# Sequence edits in a nanobody modelled against a helix-turn-helix domain-containing protein

The starting design was a 120-residue nanobody (VHH) seated against a largely helical surface of its target, a helix-turn-helix domain-containing protein. All structures and binding outcomes described here were computed, and none was measured. Residues are numbered sequentially along each chain, not by an antibody scheme.

Target sequence: MLKDLRNLTEAEQQEHLDRFIRANDEQNFPQEVVALYLDCSPWTLARMRCDQSTMPFYKIGRRVSYKKKDVLQYEKSKTVLNTAQLATV

Starting design: QLQLVESGGGLVQPGGSLRLSCAASGFSIRYYYMAWVRQPHGKGLEYIAAISPISYLIYYSDSVKGRFTISRDNAKNTLYLQMNSLKPEDTAMYYCAKSGLPDIGRISYKGQGTQVTVSS

The two are predicted to dock like this:
Amino acid sequence: MLKDLRNLTEAEQQEHLDRFIRANDEQNFPQEVVALYLDCSPWTLARMRCDQSTMPFYKIGRRVSYKKKDVLQYEKSKTVLNTAQLATV
Amino acid sequence: QLQLVESGGGLVQPGGSLRLSCAASGFSIRYYYMAWVRQPHGKGLEYIAAISPISYLIYYSDSVKGRFTISRDNAKNTLYLQMNSLKPEDTAMYYCAKSGLPDIGRISYKGQGTQVTVSS
Repeated sequence: MLKDLRNLTEAEQQEHLDRFIRANDEQNFPQEVVALYLDCSPWTLARMRCDQSTMPFYKIGRRVSYKKKDVLQYEKSKTVLNTAQLATV
Repeated sequence: QLQLVESGGGLVQPGGSLRLSCAASGFSIRYYYMAWVRQPHGKGLEYIAAISPISYLIYYSDSVKGRFTISRDNAKNTLYLQMNSLKPEDTAMYYCAKSGLPDIGRISYKGQGTQVTVSS
């Protein structure tokens, strides 16, 4: 069952986010932490894996994780798309 | 209790400038995407600027690129929008938002807004 970490206390959420923010870019994180960082539901990430292969993921059994740098690369790809749109103004 | 309180709106002439502020309480903005969205009267919300906690990504819509600057002061827990070269079409209610990445995230919280009116 996917846990939505947005249901945790603010202090608990910030602990997860602080670890993600401070981590080495090569570090792996559970899908629940990545969803918290992107401020979406874990079900949104699950749908993305099925419908859109936008972020590489790592699966062992039922556990899904993402490498921090791949999450950041996804963010950069959204920024590049928006920058290209802004450049056409 | 989470709150976002916008301020700094007002009436300004075309070509003028305003600086909007958003005071956040109940959470630390340093950990989250923060955004400015606006709603012209009788129209939908327009996502105009965003800032990321980690990569310091800055998003600007085409309508404000080059004129608006989003920034944050984590020590004051405050988000800012510097608006320069204002045009009548910038007239709208401006909201501060705690949000996720555009396209896949959502607006978790939005303030009550501050009105910006650009007219002669």

Binder Y31 lay across target Q14, L17, D18 and I21, while binder Y32 touched L17 and hydrogen-bonded to target E10. Binder P53 and I54 met target Y37, with I54 also reaching target F20 and I21. Binder Y33, L101 and I104 gathered around target L38, and binder D103 formed a salt bridge with target K78. Each design below was compared with the parent sequence, meaning the best one up to that point.

Design 1. I54P+L57V was predicted to be harmless but brought no gain, so the parent sequence stayed. The nanobody shifted, and P54 lay against target E75 instead of the hydrophobic patch of F20, I21 and Y37. V57 traded leucine's contact with E75 for a main-chain hydrogen bond to target V80, while binder L101 lost its own to target L38. The new contacts may have offset the losses.

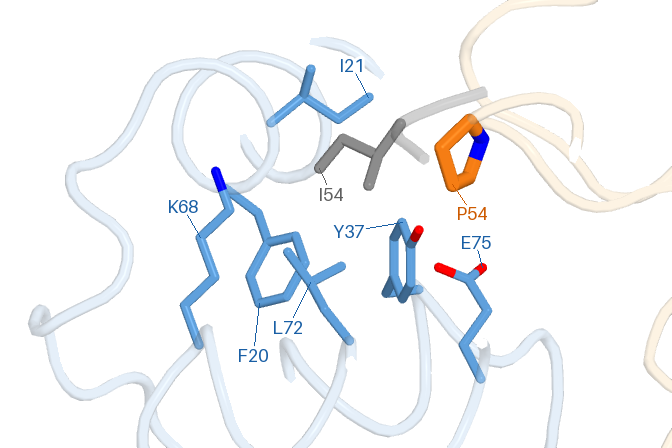
I54P near target F20, I21, Y37 and E75, with the old side chain in gray, the new one in orange and target residues in blue. Here and below, any dashes link polar atoms that lie close in one sampled model; some don't hold up in repeat predictions, and the text doesn't count them.

Design 2. Y31S+I54H was predicted to weaken binding. The nanobody could not be placed reliably, so only the old contacts offered an explanation. Serine was probably too small to cover target L17 and I21 as tyrosine had, and histidine brought polarity to a position facing hydrophobic side chains. Either edit could have been responsible.

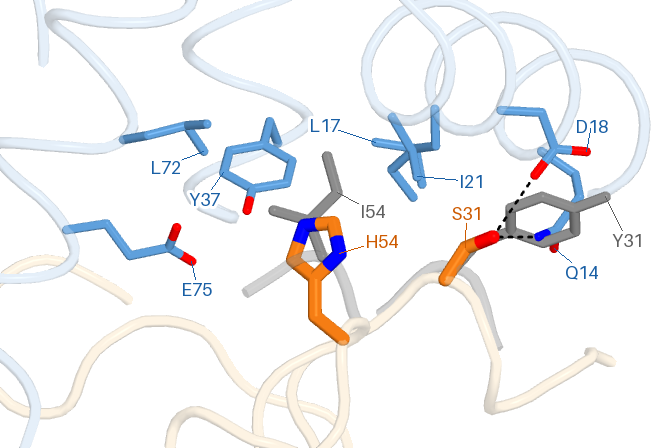
Y31S and I54H with target Q14, L17, D18, I21 and Y37.

Design 3. P53A+G100S was expected to hurt, and gave no dependable model of the complex. P53 had rested on target Y37, whereas G100 had only grazed target L38 and D39. Proline restricts the backbone and glycine frees it, so altered loop shapes may have mattered as much as any lost contact.

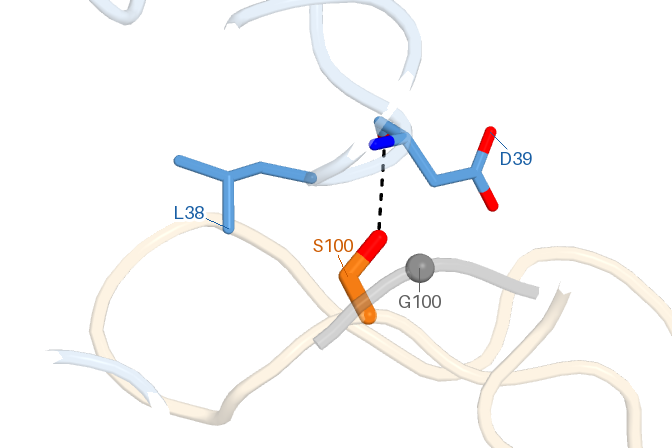
G100S beside target L38 and D39.

Design 4. With Y31I+R106K, the nanobody was expected to be a weaker binder. Its placement was uncertain. Isoleucine kept position 31 hydrophobic but lacked the broad ring that had spanned the target helix from Q14 to I21. Lysine preserved the positive charge that had sat near target R6, which made the tyrosine the likelier loss, though the edits were not separated.

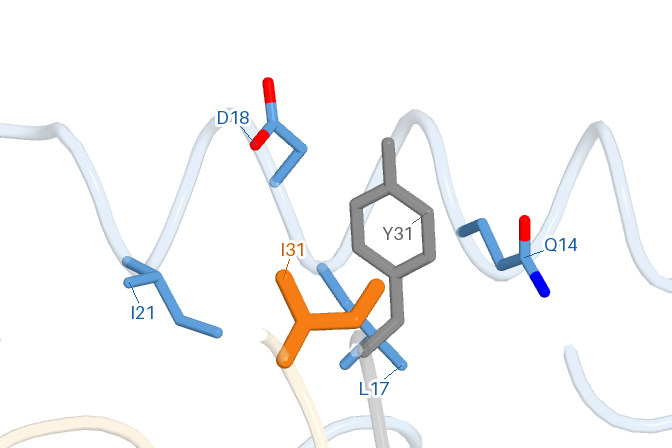
Y31I with target Q14, L17, D18 and I21.

Design 5. I58L was expected neither to help nor to hurt. Isoleucine had brushed target T79, and leucine brushed target T79 and L81, as might be expected of similar side chains at the rim. Binder L101 lost its hydrogen bond to target L38 and its contact with target Y74 at no evident cost.

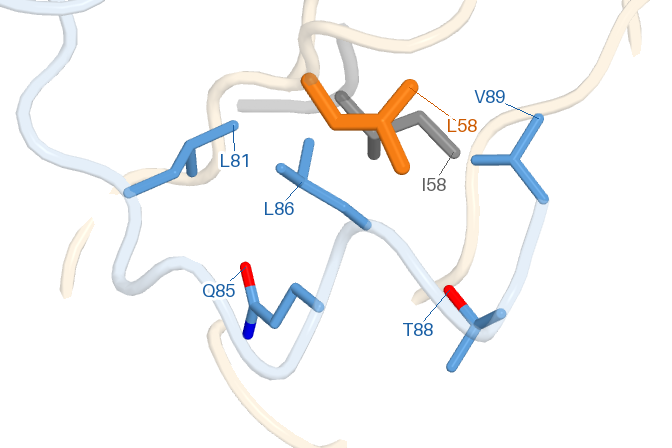
I58L near target L81, Q85 and L86.

Design 6. Y31D+I104D was predicted to diminish binding severely, and no credible bound arrangement emerged. Y31 had covered target L17 and I21, and I104 had lain against target L38 and M48. Burying aspartate on either patch would be costly because its charge must shed water, and D31 might also have been repelled by target D18.

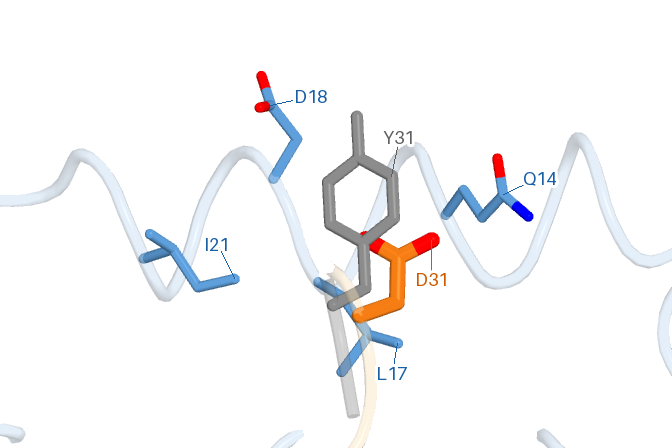
Y31D laid onto the earlier design's pose, with target Q14, L17, D18 and I21.

Design 7. I54V+R106G was predicted to leave binding about unchanged. Valine kept hold of target I21 and Y37 but no longer reached F20. Glycine removed the like charge near target R6 and only skimmed target D39, and binder L101 loosened as in design 5. A smaller hydrophobic residue may have sufficed at 54, or reduced repulsion may have masked its cost.

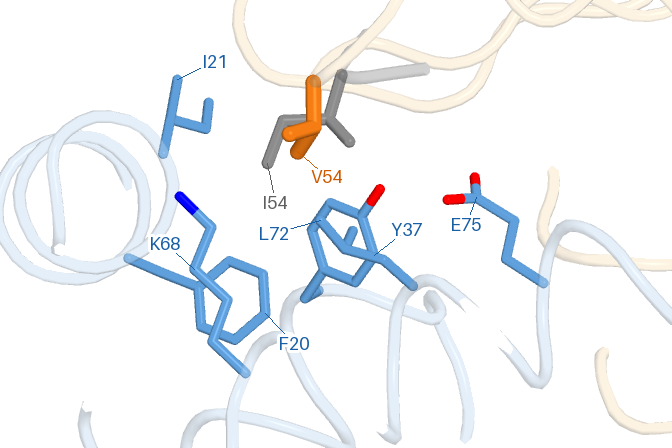
I54V with target F20, I21 and Y37.

Design 8. Y32I+K98A was predicted to be very harmful. The new contacts could not be established, but isoleucine had no hydroxyl to replace the hydrogen bond from Y32 to target E10. Alanine removed a positive charge that, despite only slight contact, may have complemented target D39 or supported the binder's own loop.

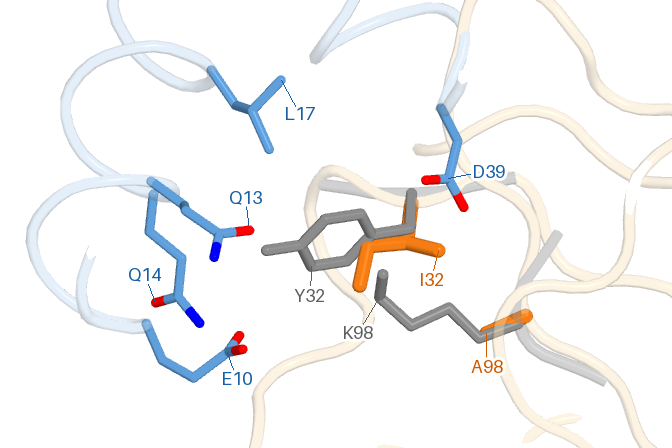
Y32I and K98A laid onto the earlier design's pose, with target E10, L17 and D39.

Design 9. S28T+L57R was predicted to strengthen binding and became the parent sequence. Where leucine had met only target E75, arginine stretched along target E75, K76, T79 and V80, hydrogen-bonding to both the backbone and the side chain of T79. Its long stem and polar tip appeared well suited to the place where this helix gives way to a loop. T28 remained peripheral, binder Y32 gained a hydrogen bond to target Q13, and binder L101 again loosened. The contacts pointed to arginine, although it was not tested alone.

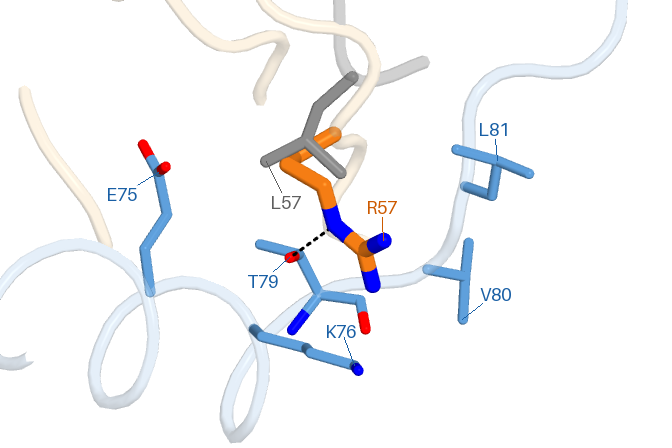
L57R with target E75, K76, T79 and V80.

Design 10. S55L+R57L was expected to hurt. Both leucines settled against target K76, but the hydrogen bonds to target T79 disappeared, as did the one from binder Y32 to target Q13. Extra nonpolar contact at 55, where serine had scarcely met the target, apparently could not replace these polar interactions.

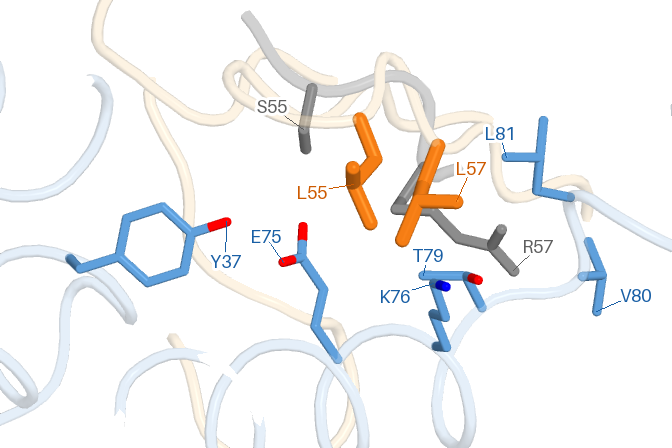
R57L and S55L with target E75, K76 and T79.

Design 11. P102L was predicted to diminish binding. Proline had made no consistent contact, whereas leucine reached target L38 and Y74. However, the nanobody moved, separating binder D103 from target K78, binder I104 from target L38 and binder Y32 from target Q13. The local gain seemed to cost more elsewhere.

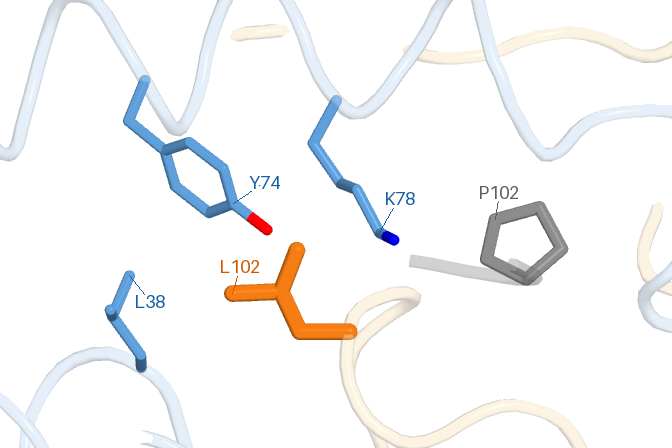
P102L with target L38, Y74 and K78, the old binder laid onto the new pose.

Design 12. S55G+Y56P was expected to help, and both edits were carried forward. G55 made no lasting contact, and P56 only skirted the target around V80 to N82, giving up the main-chain hydrogen bond from Y56 to N82. Binder Y32 exchanged its bond to target Q13 for contact with Q14, and target D39 gained a hydrogen bond from binder S108 while losing a salt bridge to binder K98. These exchanges did not clearly explain the gain, though the glycine-proline pair may have favored a useful turn.

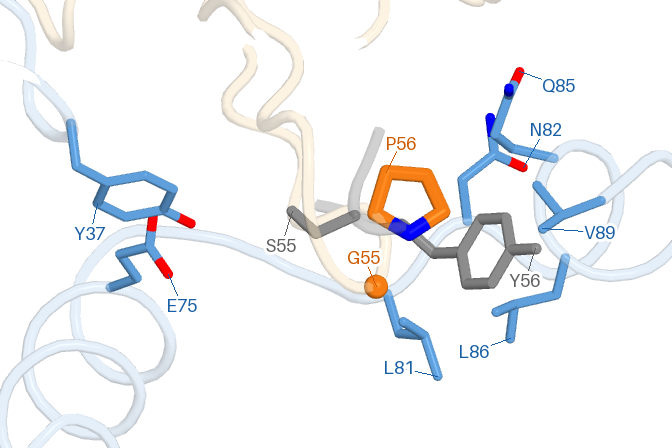
Y56P and S55G with target E75, L81, N82 and L86.

Design 13. T28R+S52R was predicted to weaken binding greatly, leaving the nanobody without a well-defined position. T28 had lightly touched target Q14, and S52 target Y37 and E75. Arginine may have been too bulky at 52, beside the contacts made by binder P53 and I54, but an effect at 28 could not be excluded.

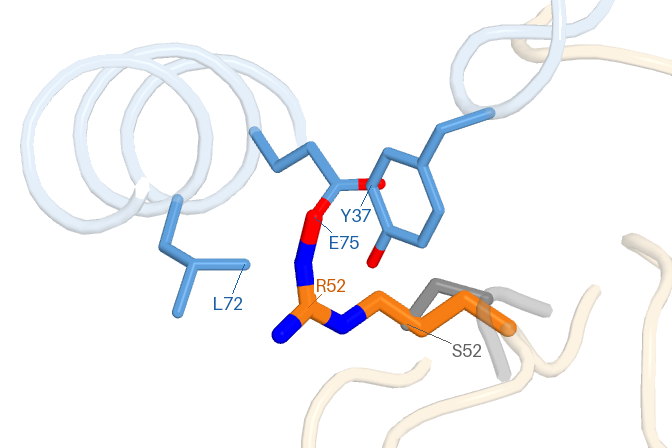
S52R with target Y37, L72 and E75.

Design 14. I58K was predicted to boost binding and joined the parent sequence. In the preceding parent, I58 had touched target N82 and formed a main-chain hydrogen bond with target V80, whereas lysine had no regular partner. Instead the nanobody shifted, with binder R57 settling on target E75 and binder Y59 meeting target K78 and bonding to the backbone of E75. The links from binder Y32 to target Q14 and binder S108 to target D39 were lost. The benefit was probably indirect, arising from the new seating.

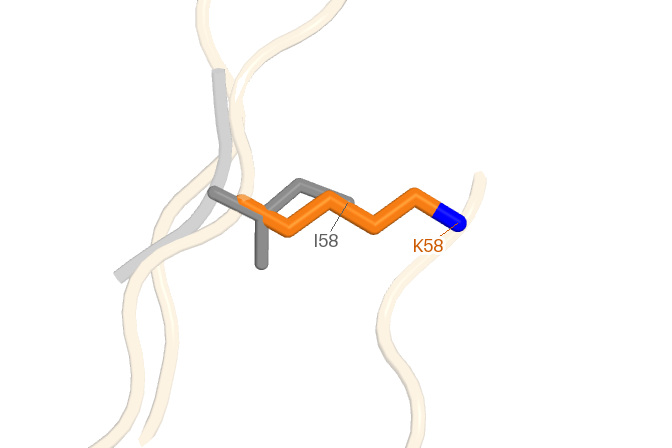
I58K with the old binder laid onto the new pose and no target residue close enough to draw.

Design 15. F27K+Y59G was expected to give a much weaker binder. K27 kept phenylalanine's contact with target E10 and added a salt bridge to it. Glycine, however, gave up tyrosine's hydrogen bond to target E75 and its close fit against target K78 and L81. Binder Y32, Y33 and R57 also lost packing, suggesting that added charge pairing could not compensate for a looser interface.

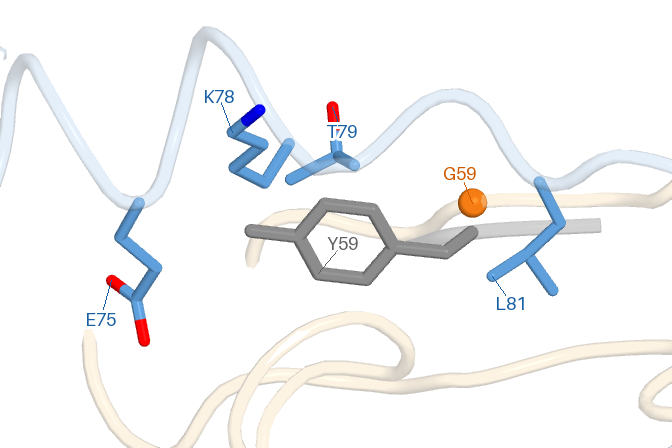
Y59G with target E75, K78, T79 and L81.

Design 16. Y59K+R106K was expected to hurt substantially. K59 only grazed target K76, T79 and L81, and packing was again lost between binder Y33 and target L38 and between binder R57 and target E75. Position 106 stayed marginal. Together with design 15, this suggested a need for tyrosine's ring and hydroxyl at 59, although both designs carried a second edit.

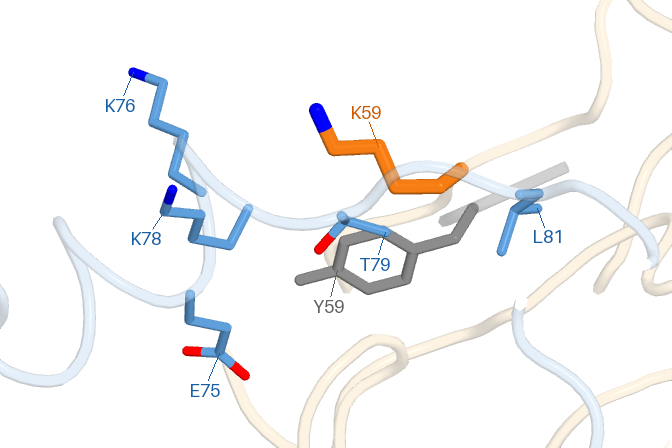
Y59K with target E75, K76, K78 and L81.

Design 17. T28S+P102L was predicted to be harmless, without improving on the parent sequence. S28 formed a backbone hydrogen bond to target Q14, which threonine had merely brushed. Residue 102 left target L81 for target L38, C40, T44 and M48, while binder I104 lost L38 and M48. Binder D103 switched its salt bridge from target K78 to R6, and binder K98 paired with target E10. Gains and losses appeared to balance.

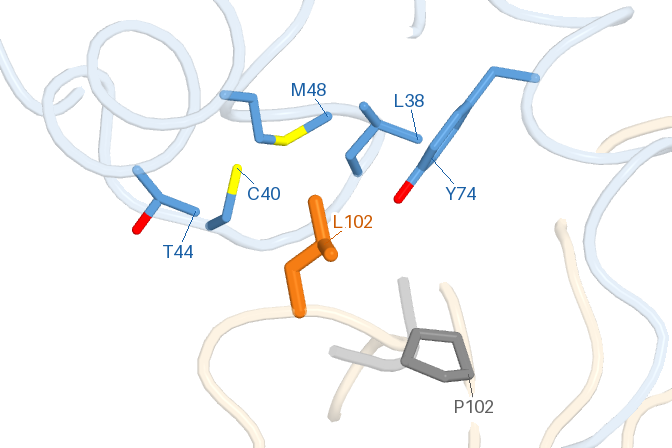
P102L with target L38, C40, T44 and M48, the old binder laid onto the new pose.

Design 18. P102L alone was expected to make little difference and was not retained. The nanobody shifted, leucine met target L38, C40 and T44, binder I104 lost L38, and the salt bridges rearranged as in design 17, implying that T28S had mattered little. The same edit had been unfavorable in design 11, perhaps because no new salt bridge replaced the lost one in that parent.

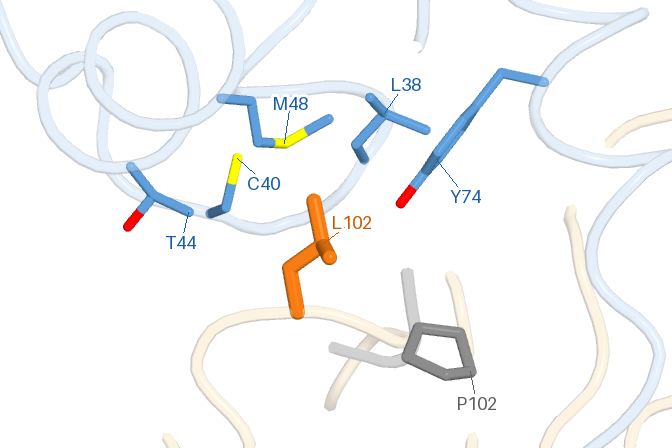
P102L near target L38, C40 and T44, with the old binder laid onto the new pose.

Design 14 was the best overall. It carried S28T+S55G+Y56P+L57R+I58K, had a confidently modelled interface and was expected to be a far stronger binder than the start.

Final design: QLQLVESGGGLVQPGGSLRLSCAASGFTIRYYYMAWVRQPHGKGLEYIAAISPIGPRKYYSDSVKGRFTISRDNAKNTLYLQMNSLKPEDTAMYYCAKSGLPDIGRISYKGQGTQVTVSS

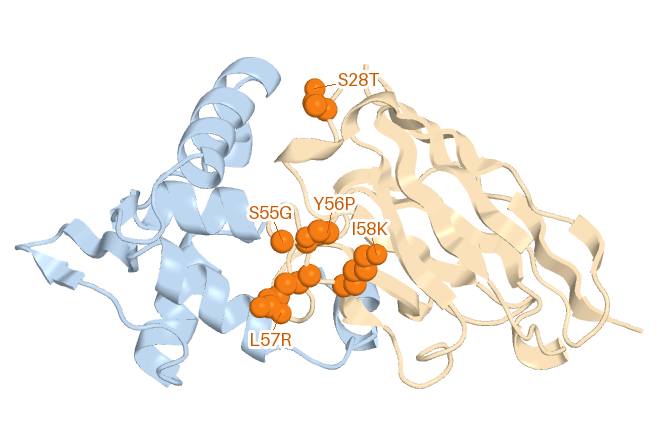
The whole final complex, with the target in pale blue, the binder in pale orange and side chains that differ from the start as orange spheres.

The predictions favored a binder that covered the target's hydrophobic patches and hydrogen-bonded around them. Tyrosine suited binder positions 31 and 32, along the target helix from E10 to I21, and position 59, against target E75, K78 and L81. Nonpolar residues suited binder 53 and 54 at target Y37, and binder 104 at target L38 and M48. Binder Y33, L101 and D103 also carried the interface but were never varied. Arginine was preferred at binder 57, flanked by G55, P56 and K58, which seemed to act through loop shape or seating. The predictions disfavored designs that replaced the tyrosines at 31, 32 or 59, put aspartate on the hydrophobic patches, brought arginine to 28 and 52, or replaced P53 and G100 together, although these lessons rested on paired edits.